The target is a bacterial HxlR-type helix-turn-helix protein, or one domain of it. The site considered here is a largely helical surface with adjoining loops, and the binder is an antibody Fv.

Target sequence: MKAEAEKDERLTCEVETTLKVIGGRWKVLIIRELLSGIKRFGELQRALPGITQKMLTQQLREMEEDGIIHRQVYAQIPPKVEYSLTPLGVSLQPILHAMHEWAVKHYYQTNINQKSQVEPI

Starting Fv: VH: EVKLEESGGGLVQAGGSMKLSCVASGFILSIYTMNWVRQSPEKGLEWVAEIKDKRKNYATHYAESVKGRFSISRDDSRSTVYLQMNNLRAEDTGIYYCTRLAPYSANGMVYWGQGTSVTVSS VL: DIVLTQSPASLAVSPGQRATISCRPSESLGPAQALFLNWFQQKPGQPPKLLIYAASSLHSGVPARFTGSGSGTDFSLNIHPMEEDDIAMYFCQQSRNNTITFGGGTKLEIK

Predicted starting complex, target first:
Amino acid sequence: MKAEAEKDERLTCEVETTLKVIGGRWKVLIIRELLSGIKRFGELQRALPGITQKMLTQQLREMEEDGIIHRQVYAQIPPKVEYSLTPLGVSLQPILHAMHEWAVKHYYQTNINQKSQVEPI
Amino acid sequence: EVKLEESGGGLVQAGGSMKLSCVASGFILSIYTMNWVRQSPEKGLEWVAEIKDKRKNYATHYAESVKGRFSISRDDSRSTVYLQMNNLRAEDTGIYYCTRLAPYSANGMVYWGQGTSVTVSS
Amino acid sequence: DIVLTQSPASLAVSPGQRATISCRPSESLGPAQALFLNWFQQKPGQPPKLLIYAASSLHSGVPARFTGSGSGTDFSLNIHPMEEDDIAMYFCQQSRNNTITFGGGTKLEIK
């Protein structure tokens, strides 16, 4: 059982700050999608099976507040809304790539012996 | 080590057909988008086709110059990507590369094979 | 589709000097779309190799003497100082709407 750390400035480390920006089930998957192109809400929702509209909305708001995505509204009828990564969001790529490579290498070697699969993030 | 090995190229007459193969090793193919890119002295590098990973239901996209003539496919159980080329034209002559996009690299084509040569004679 | 026009087609640079290669998209790329502009190096007899992604981000293992910059309709790859190992063809690339295009290439030689 993992004790949930109380937020305390004396105990906070810089890596934990990064984890708060990309943490949770969905945010890294949203970043993965946006690294493949500019997307509309529906495109993101279809790319993330099981996410509800409410959950996707919440994730996108949090990521926009953290400054890693940009929401662009085009004034037209009907309105067009697009999501893209900011330069700050793109700067997370080497971190996520390293996490991806570690997971693939670890579970790929395990798959030689134990046949497990790890979805890339 | 990630490795991509293309095969199936050669000489073919205009109007003919040819199927290229790309065998992948060192990674789980089903989780990566794969592409074909060709190169000729006249046109340089030219993207040909993509096939998305399993999460995107293997969706395909094609360059306008090959749409309707070429078909990209994959067999993840054999770790292989294919390019079926029909109604070949002289302008299809070139070296055909298989490439893997790295997730988290802004559509960067990080891994390339050595290529297979296709020559379409008139 | 976005057409990428590279200039010059050929460039000769003395070792230690600066080489600058231009890539001009047929339409102005907004800041979000510019993040899908990449640069590749291709040495004779080899497949292309990624140098720069997201217009200005250095790919792992690429020397810091390579820099990417630009916006809108003007992107550039800068090599300083030029080394003999940098003799190659250079290509820019962009993607939009599930379509990928490459520039026509720039041949870099030693002067």

Binder residues are marked HC (heavy chain) or LC (light chain) and numbered sequentially along each chain; unmarked residues belong to the target. Every structure and outcome here comes from computational prediction, with no assay behind it. Each round modifies the best design so far, the incumbent, and is compared with it. The first incumbent is the starting Fv, which has no reliably modelled binding position.

## Round 1: HC I31G

The HC I31G variant is predicted to be a weaker binder than the starting Fv. The replacement removes a branched side chain from CDR-H1 and gives the backbone more freedom. Neither design docks convincingly, so contacts cannot explain the difference. The starting Fv remains the incumbent.

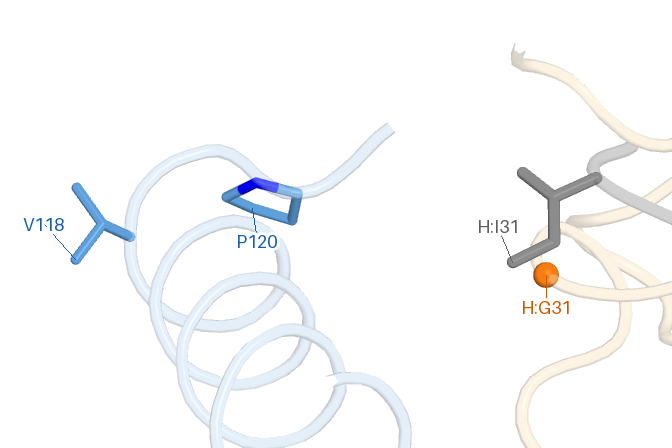
HC I31G near target Val118 and Pro120, with the old side chain in gray, the new in orange and target residues in blue. The close-ups each come from a single predicted structure, whose polar contacts are dashed; the description keeps to bonds found in a majority of the models.

## Round 2: HC G26P, I28L and R55K

For HC G26P, I28L and R55K together, the predicted outcome is a loss of affinity. In CDR-H1, proline restricts the backbone and leucine moves a side-chain branch, while lysine preserves a positive charge in CDR-H2. The binding position is still uncertain and no single replacement can be blamed. None is kept.

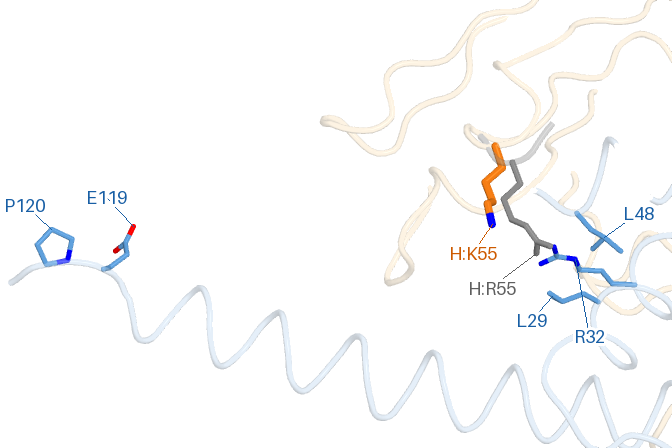
HC R55K with target Leu29, Arg32, Leu48, Glu119 and Pro120.

## Round 3: HC I31L, Y104F and N107S

Following HC I31L, Y104F and N107S, the modelled complex is less stable. The first replacement reshapes a CDR-H1 side chain; the others remove a hydroxyl and shorten a polar side chain in CDR-H3. Again there is no dependable interface to interpret, and the incumbent stands.

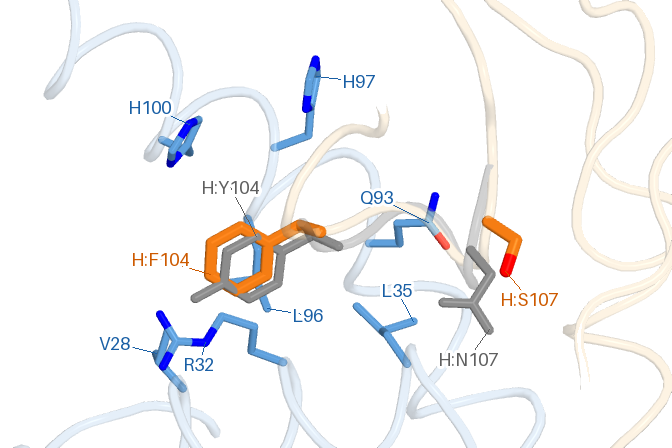
HC Y104F and N107S with target Val28, Arg32, Leu35, Gln93, Leu96, His97 and His100.

## Round 4: HC A106F

HC A106F is predicted to favor complex formation. The Fv now adopts a defined position, with the new CDR-H3 ring resting against Leu35, Leu85 and Val90. Covering this hydrophobic patch may help it settle there. The variant becomes the incumbent.

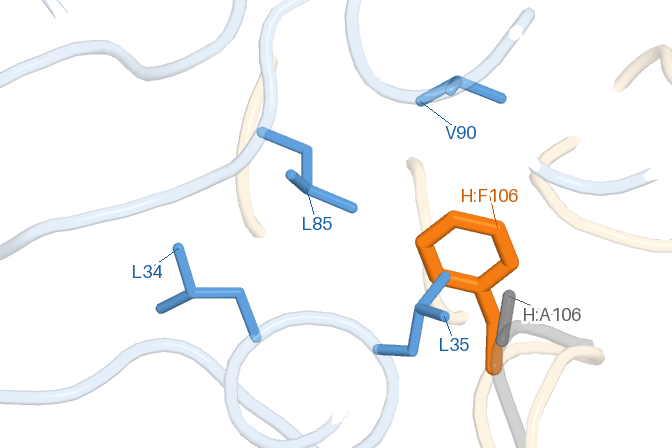
HC A106F with target Leu34, Leu35, Leu85 and Val90.

## Round 5: HC F106S

With HC F106S, predicted binding moves neither up nor down. The ring's hydrophobic contacts give way to a hydrogen bond from the backbone of HC Ser106 to Gln93. HC Tyr104 gains packing against His97, while HC Asn107 leaves Ser36 and LC Tyr53 loses its hydrogen bond to Gln93.

These changes may offset one another, and the ring appears dispensable for holding a defined position. The incumbent keeps HC Phe106.

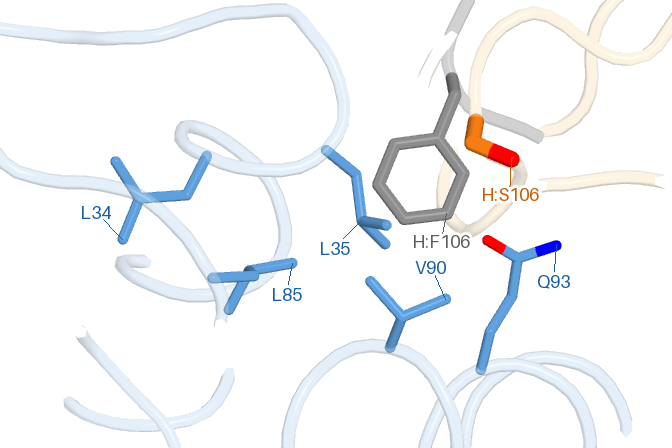
HC F106S with target Leu34, Leu35, Leu85, Val90 and Gln93.

## Round 6: HC R55T, HC K56L and LC S95T

For the variant with HC R55T, HC K56L and LC S95T, we expect stronger binding than the incumbent's. In CDR-H2, HC Arg55 had placed a positive charge beside Arg32; threonine instead packs against Leu29. HC Leu56 trades the lysine's salt bridge with Glu33 for packing on Leu29 and Arg32. In CDR-L3, LC Thr95 grazes Ser36, Gly37 and Ile38, where serine had no steady contact.

The Fv also shifts. HC Asp53 pairs with Arg32, HC Lys52 pairs with Glu33 and HC Asn57 meets Pro49, although some packing on His100, Leu85 and Ile38 is lost. Relief of charge repulsion is a plausible contributor, but the replacements are not tested separately. All three are carried forward.

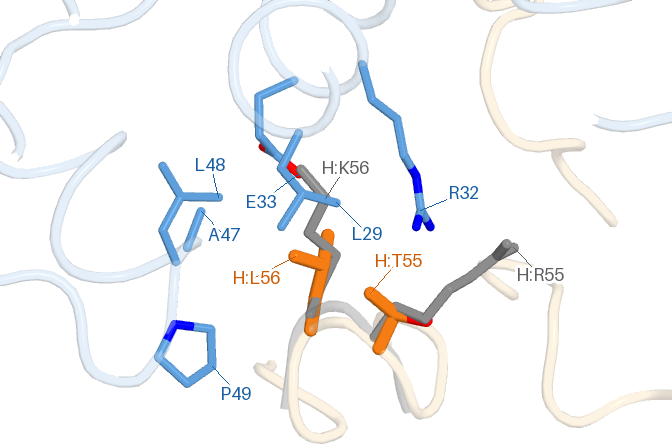
HC K56L and R55T with target Leu29, Arg32, Glu33, Ala47, Leu48 and Pro49, the old binder superimposed on the new pose.

## Round 7: HC F106A and LC L35I

The variant combining HC F106A and LC L35I is the stronger predicted binder. HC Phe106 had lain against Leu35, Val90 and Gln93, whereas alanine only brushes Gln93. In CDR-L1, LC Ile35 gives up the leucine's contact with Val90. Elsewhere, LC Gln33 gains packing on Pro87, and LC Arg96 forms a backbone-to-backbone hydrogen bond with Ile38.

Both replaced positions lose contacts, so local packing does not explain the gain; the light chain may simply sit better. Both replacements are kept, returning HC position 106 to its original alanine.

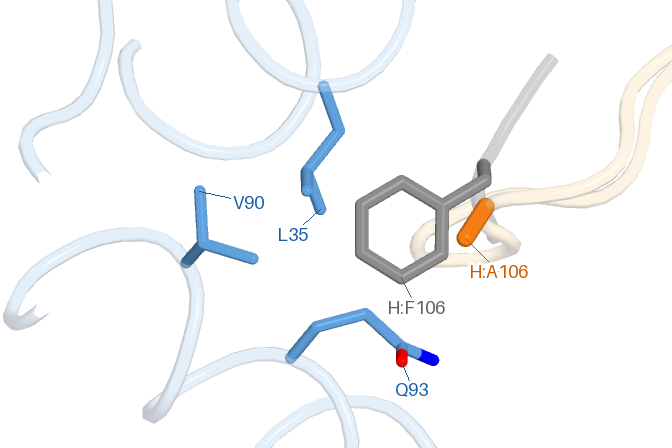
HC F106A with target Leu35, Val90 and Gln93.

## Round 8: HC I28L and I31G

HC I28L with I31G yields a predicted gain of affinity. HC Leu28 reaches Tyr107 as well as the Tyr108 that isoleucine touched. HC Gly31 exchanges side-chain packing on His100 for a backbone hydrogen bond to it. Next door, HC Tyr32 now packs against His100 and Val104 and hydrogen-bonds to Glu101. The HC Lys52–Glu33 salt bridge and the LC Arg96–Ile38 bond are lost.

Glycine may let CDR-H1 lie closer to this helix. Both replacements appeared in weaker variants before the Fv had a defined position, so their value probably depends on context. The pair enters the incumbent.

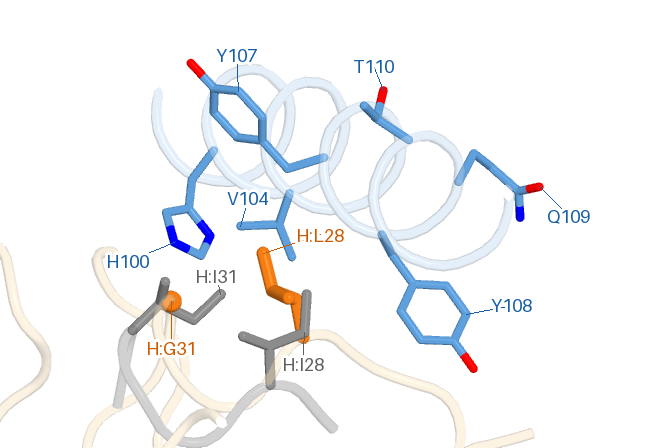
HC I28L and I31G with target His100, Val104, Tyr107, Tyr108, Gln109 and Thr110.

## Round 9: HC G26T and S105K

After HC G26T and S105K, the modelled complex is much less stable. HC Thr26 loses the glycine's light contact with Tyr108. In CDR-H3, HC Ser105 had skimmed Gln93 and His97, and lysine skims only Gln93. HC Lys52 regains Glu33, but LC Asn98 loses a hydrogen bond to Lys39.

Such modest changes hardly account for so large a drop, though either position may need a small residue. Neither replacement is retained.

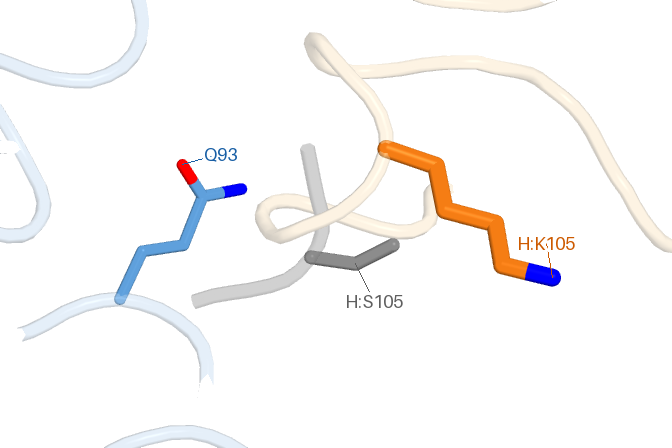
HC S105K with target Gln93, the old binder superimposed on the new pose.

## Round 10: HC Y104S and LC I35V

Together, HC Y104S and LC I35V are predicted to disfavor complex formation strongly. HC Tyr104 had packed among Val28, Arg32, Leu35, Leu96, His97 and His100, hydrogen-bonding to the Val28 backbone and, through its own backbone, to Gln93. The variant no longer docks reliably at all.

Serine is too small to fill that space, and LC Ile35 had no steady contact, so losing the tyrosine is the likelier cause, though it is not isolated. The incumbent stands.

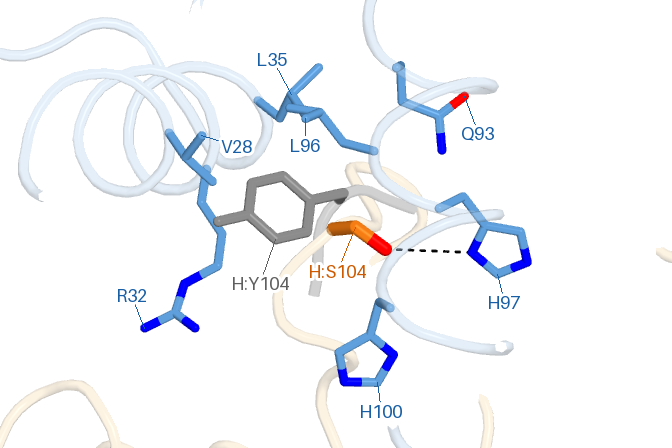
HC Y104S with target Val28, Arg32, Leu35, Gln93, Leu96, His97 and His100.

## Round 11: HC D53W

With HC D53W, predicted binding falls sharply. Tryptophan packs against Arg32 but cannot reproduce the aspartate's salt bridge. HC Thr33 also loses its hydrogen bond to Arg32, HC Asn57 leaves Pro49, and LC Phe36 moves from Gly37 to Leu35. A bulky neutral ring seems a poor substitute for a compact countercharge, and HC Asp53 stays.

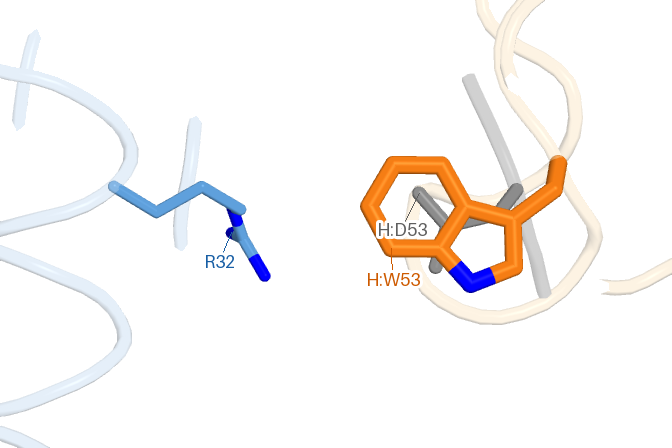
HC D53W with target Arg32.

## Round 12: HC T33E

We expect the HC T33E variant to bind more strongly than the incumbent. In CDR-H1, a hydrogen bond to Arg32 becomes a salt bridge, giving the arginine a second acidic partner, which probably contributes to the gain.

LC Phe36 also gains packing on Leu35, and LC Asn97 hydrogen-bonds to the backbones of Ser36 and Ile38. Lost in exchange are the LC Arg96–Glu82 salt bridge and the packing of HC Tyr104 on His100 and LC Asn98 on Lys39. The replacement is carried forward.

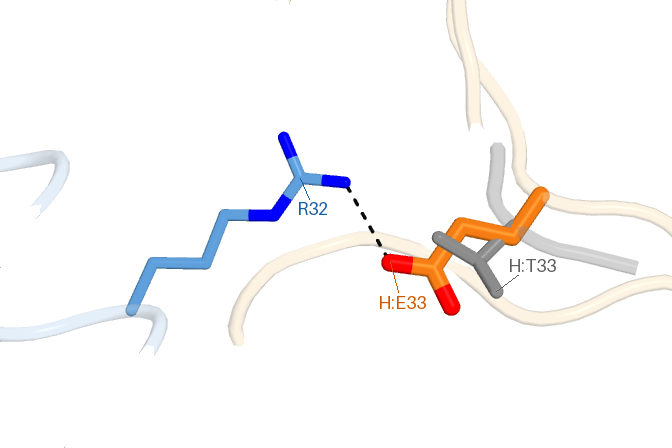
HC T33E with target Arg32.

## Round 13: HC Y104M

The HC Y104M variant is the weaker binder in the prediction. Methionine preserves the packing on Val28, Arg32, Leu96 and His97 and the backbone bond to Gln93, but cannot hydrogen-bond to the Val28 backbone. Hydrophobic bulk thus seems to do only part of the job, with the hydroxyl or rigid ring supplying the rest. HC Tyr104 is retained.

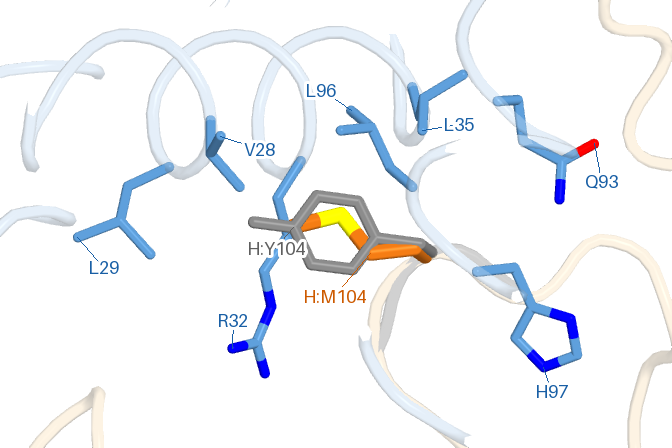
HC Y104M with target Val28, Leu29, Arg32, Leu35, Gln93, Leu96 and His97.

## Round 14: HC T55I

For HC T55I, the prediction is essentially no change in affinity. Both branched side chains pack against Leu29, suggesting that the hydroxyl is unnecessary and the extra hydrophobic bulk adds little. The incumbent keeps HC Thr55.

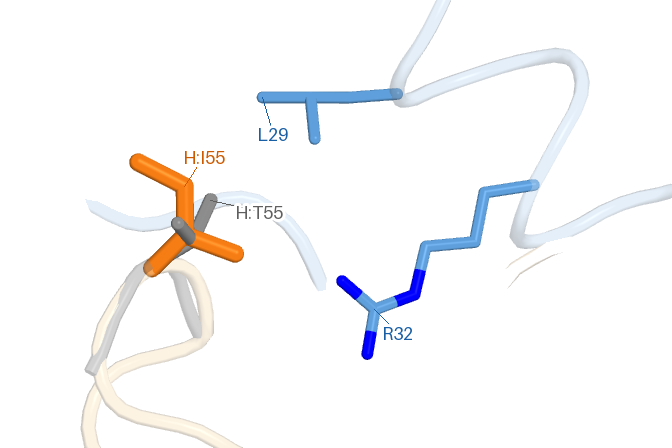
HC T55I with target Leu29 and Arg32.

## What the predictions favor

The best design is the round 12 variant, carrying HC I28L, I31G, T33E, R55T and K56L with LC L35I and S95T. Its interface is confidently modelled, and its predicted binding is far better than that of the starting Fv.

Final Fv: VH: EVKLEESGGGLVQAGGSMKLSCVASGFLLSGYEMNWVRQSPEKGLEWVAEIKDKTLNYATHYAESVKGRFSISRDDSRSTVYLQMNNLRAEDTGIYYCTRLAPYSANGMVYWGQGTSVTVSS VL: DIVLTQSPASLAVSPGQRATISCRPSESLGPAQAIFLNWFQQKPGQPPKLLIYAASSLHSGVPARFTGSGSGTDFSLNIHPMEEDDIAMYFCQQTRNNTITFGGGTKLEIK

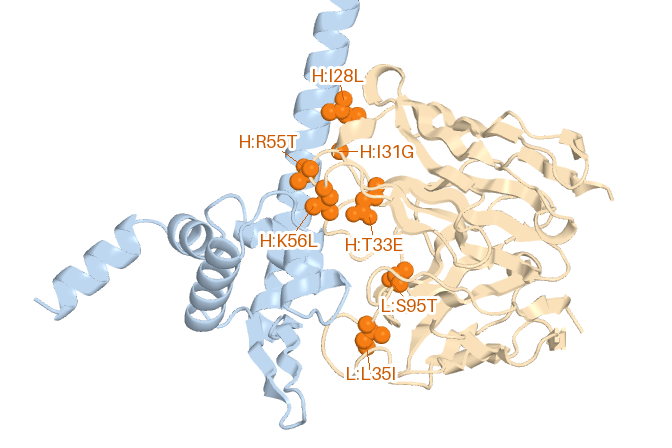
The whole final complex, with the target in pale blue, the binder in pale orange and side chains that differ from the start as orange spheres.

The predictions favor an interface organized around Arg32, with acidic side chains at HC positions 33 and 53 and uncharged packing residues at HC 55 and 56, beside Leu29 and Arg32. Tyrosine is preferred at HC 104, where it both fills the space among Val28, Arg32, Leu96 and His97 and bonds to the target backbone.

Around this core, HC Leu28, Gly31 and Tyr32 fit the helix running from His100 to Tyr108, while LC Phe36, Asn97 and Asn98 engage the stretch from Leu35 to Ile38. HC position 106 needs no large side chain once the rest is in place.

The predictions discourage positive charge beside Arg32, a bulky neutral residue in place of HC Asp53, and a smaller or purely hydrophobic residue at HC 104. They also caution against enlarging HC Gly26 and Ser105, although that evidence comes from changing both at once.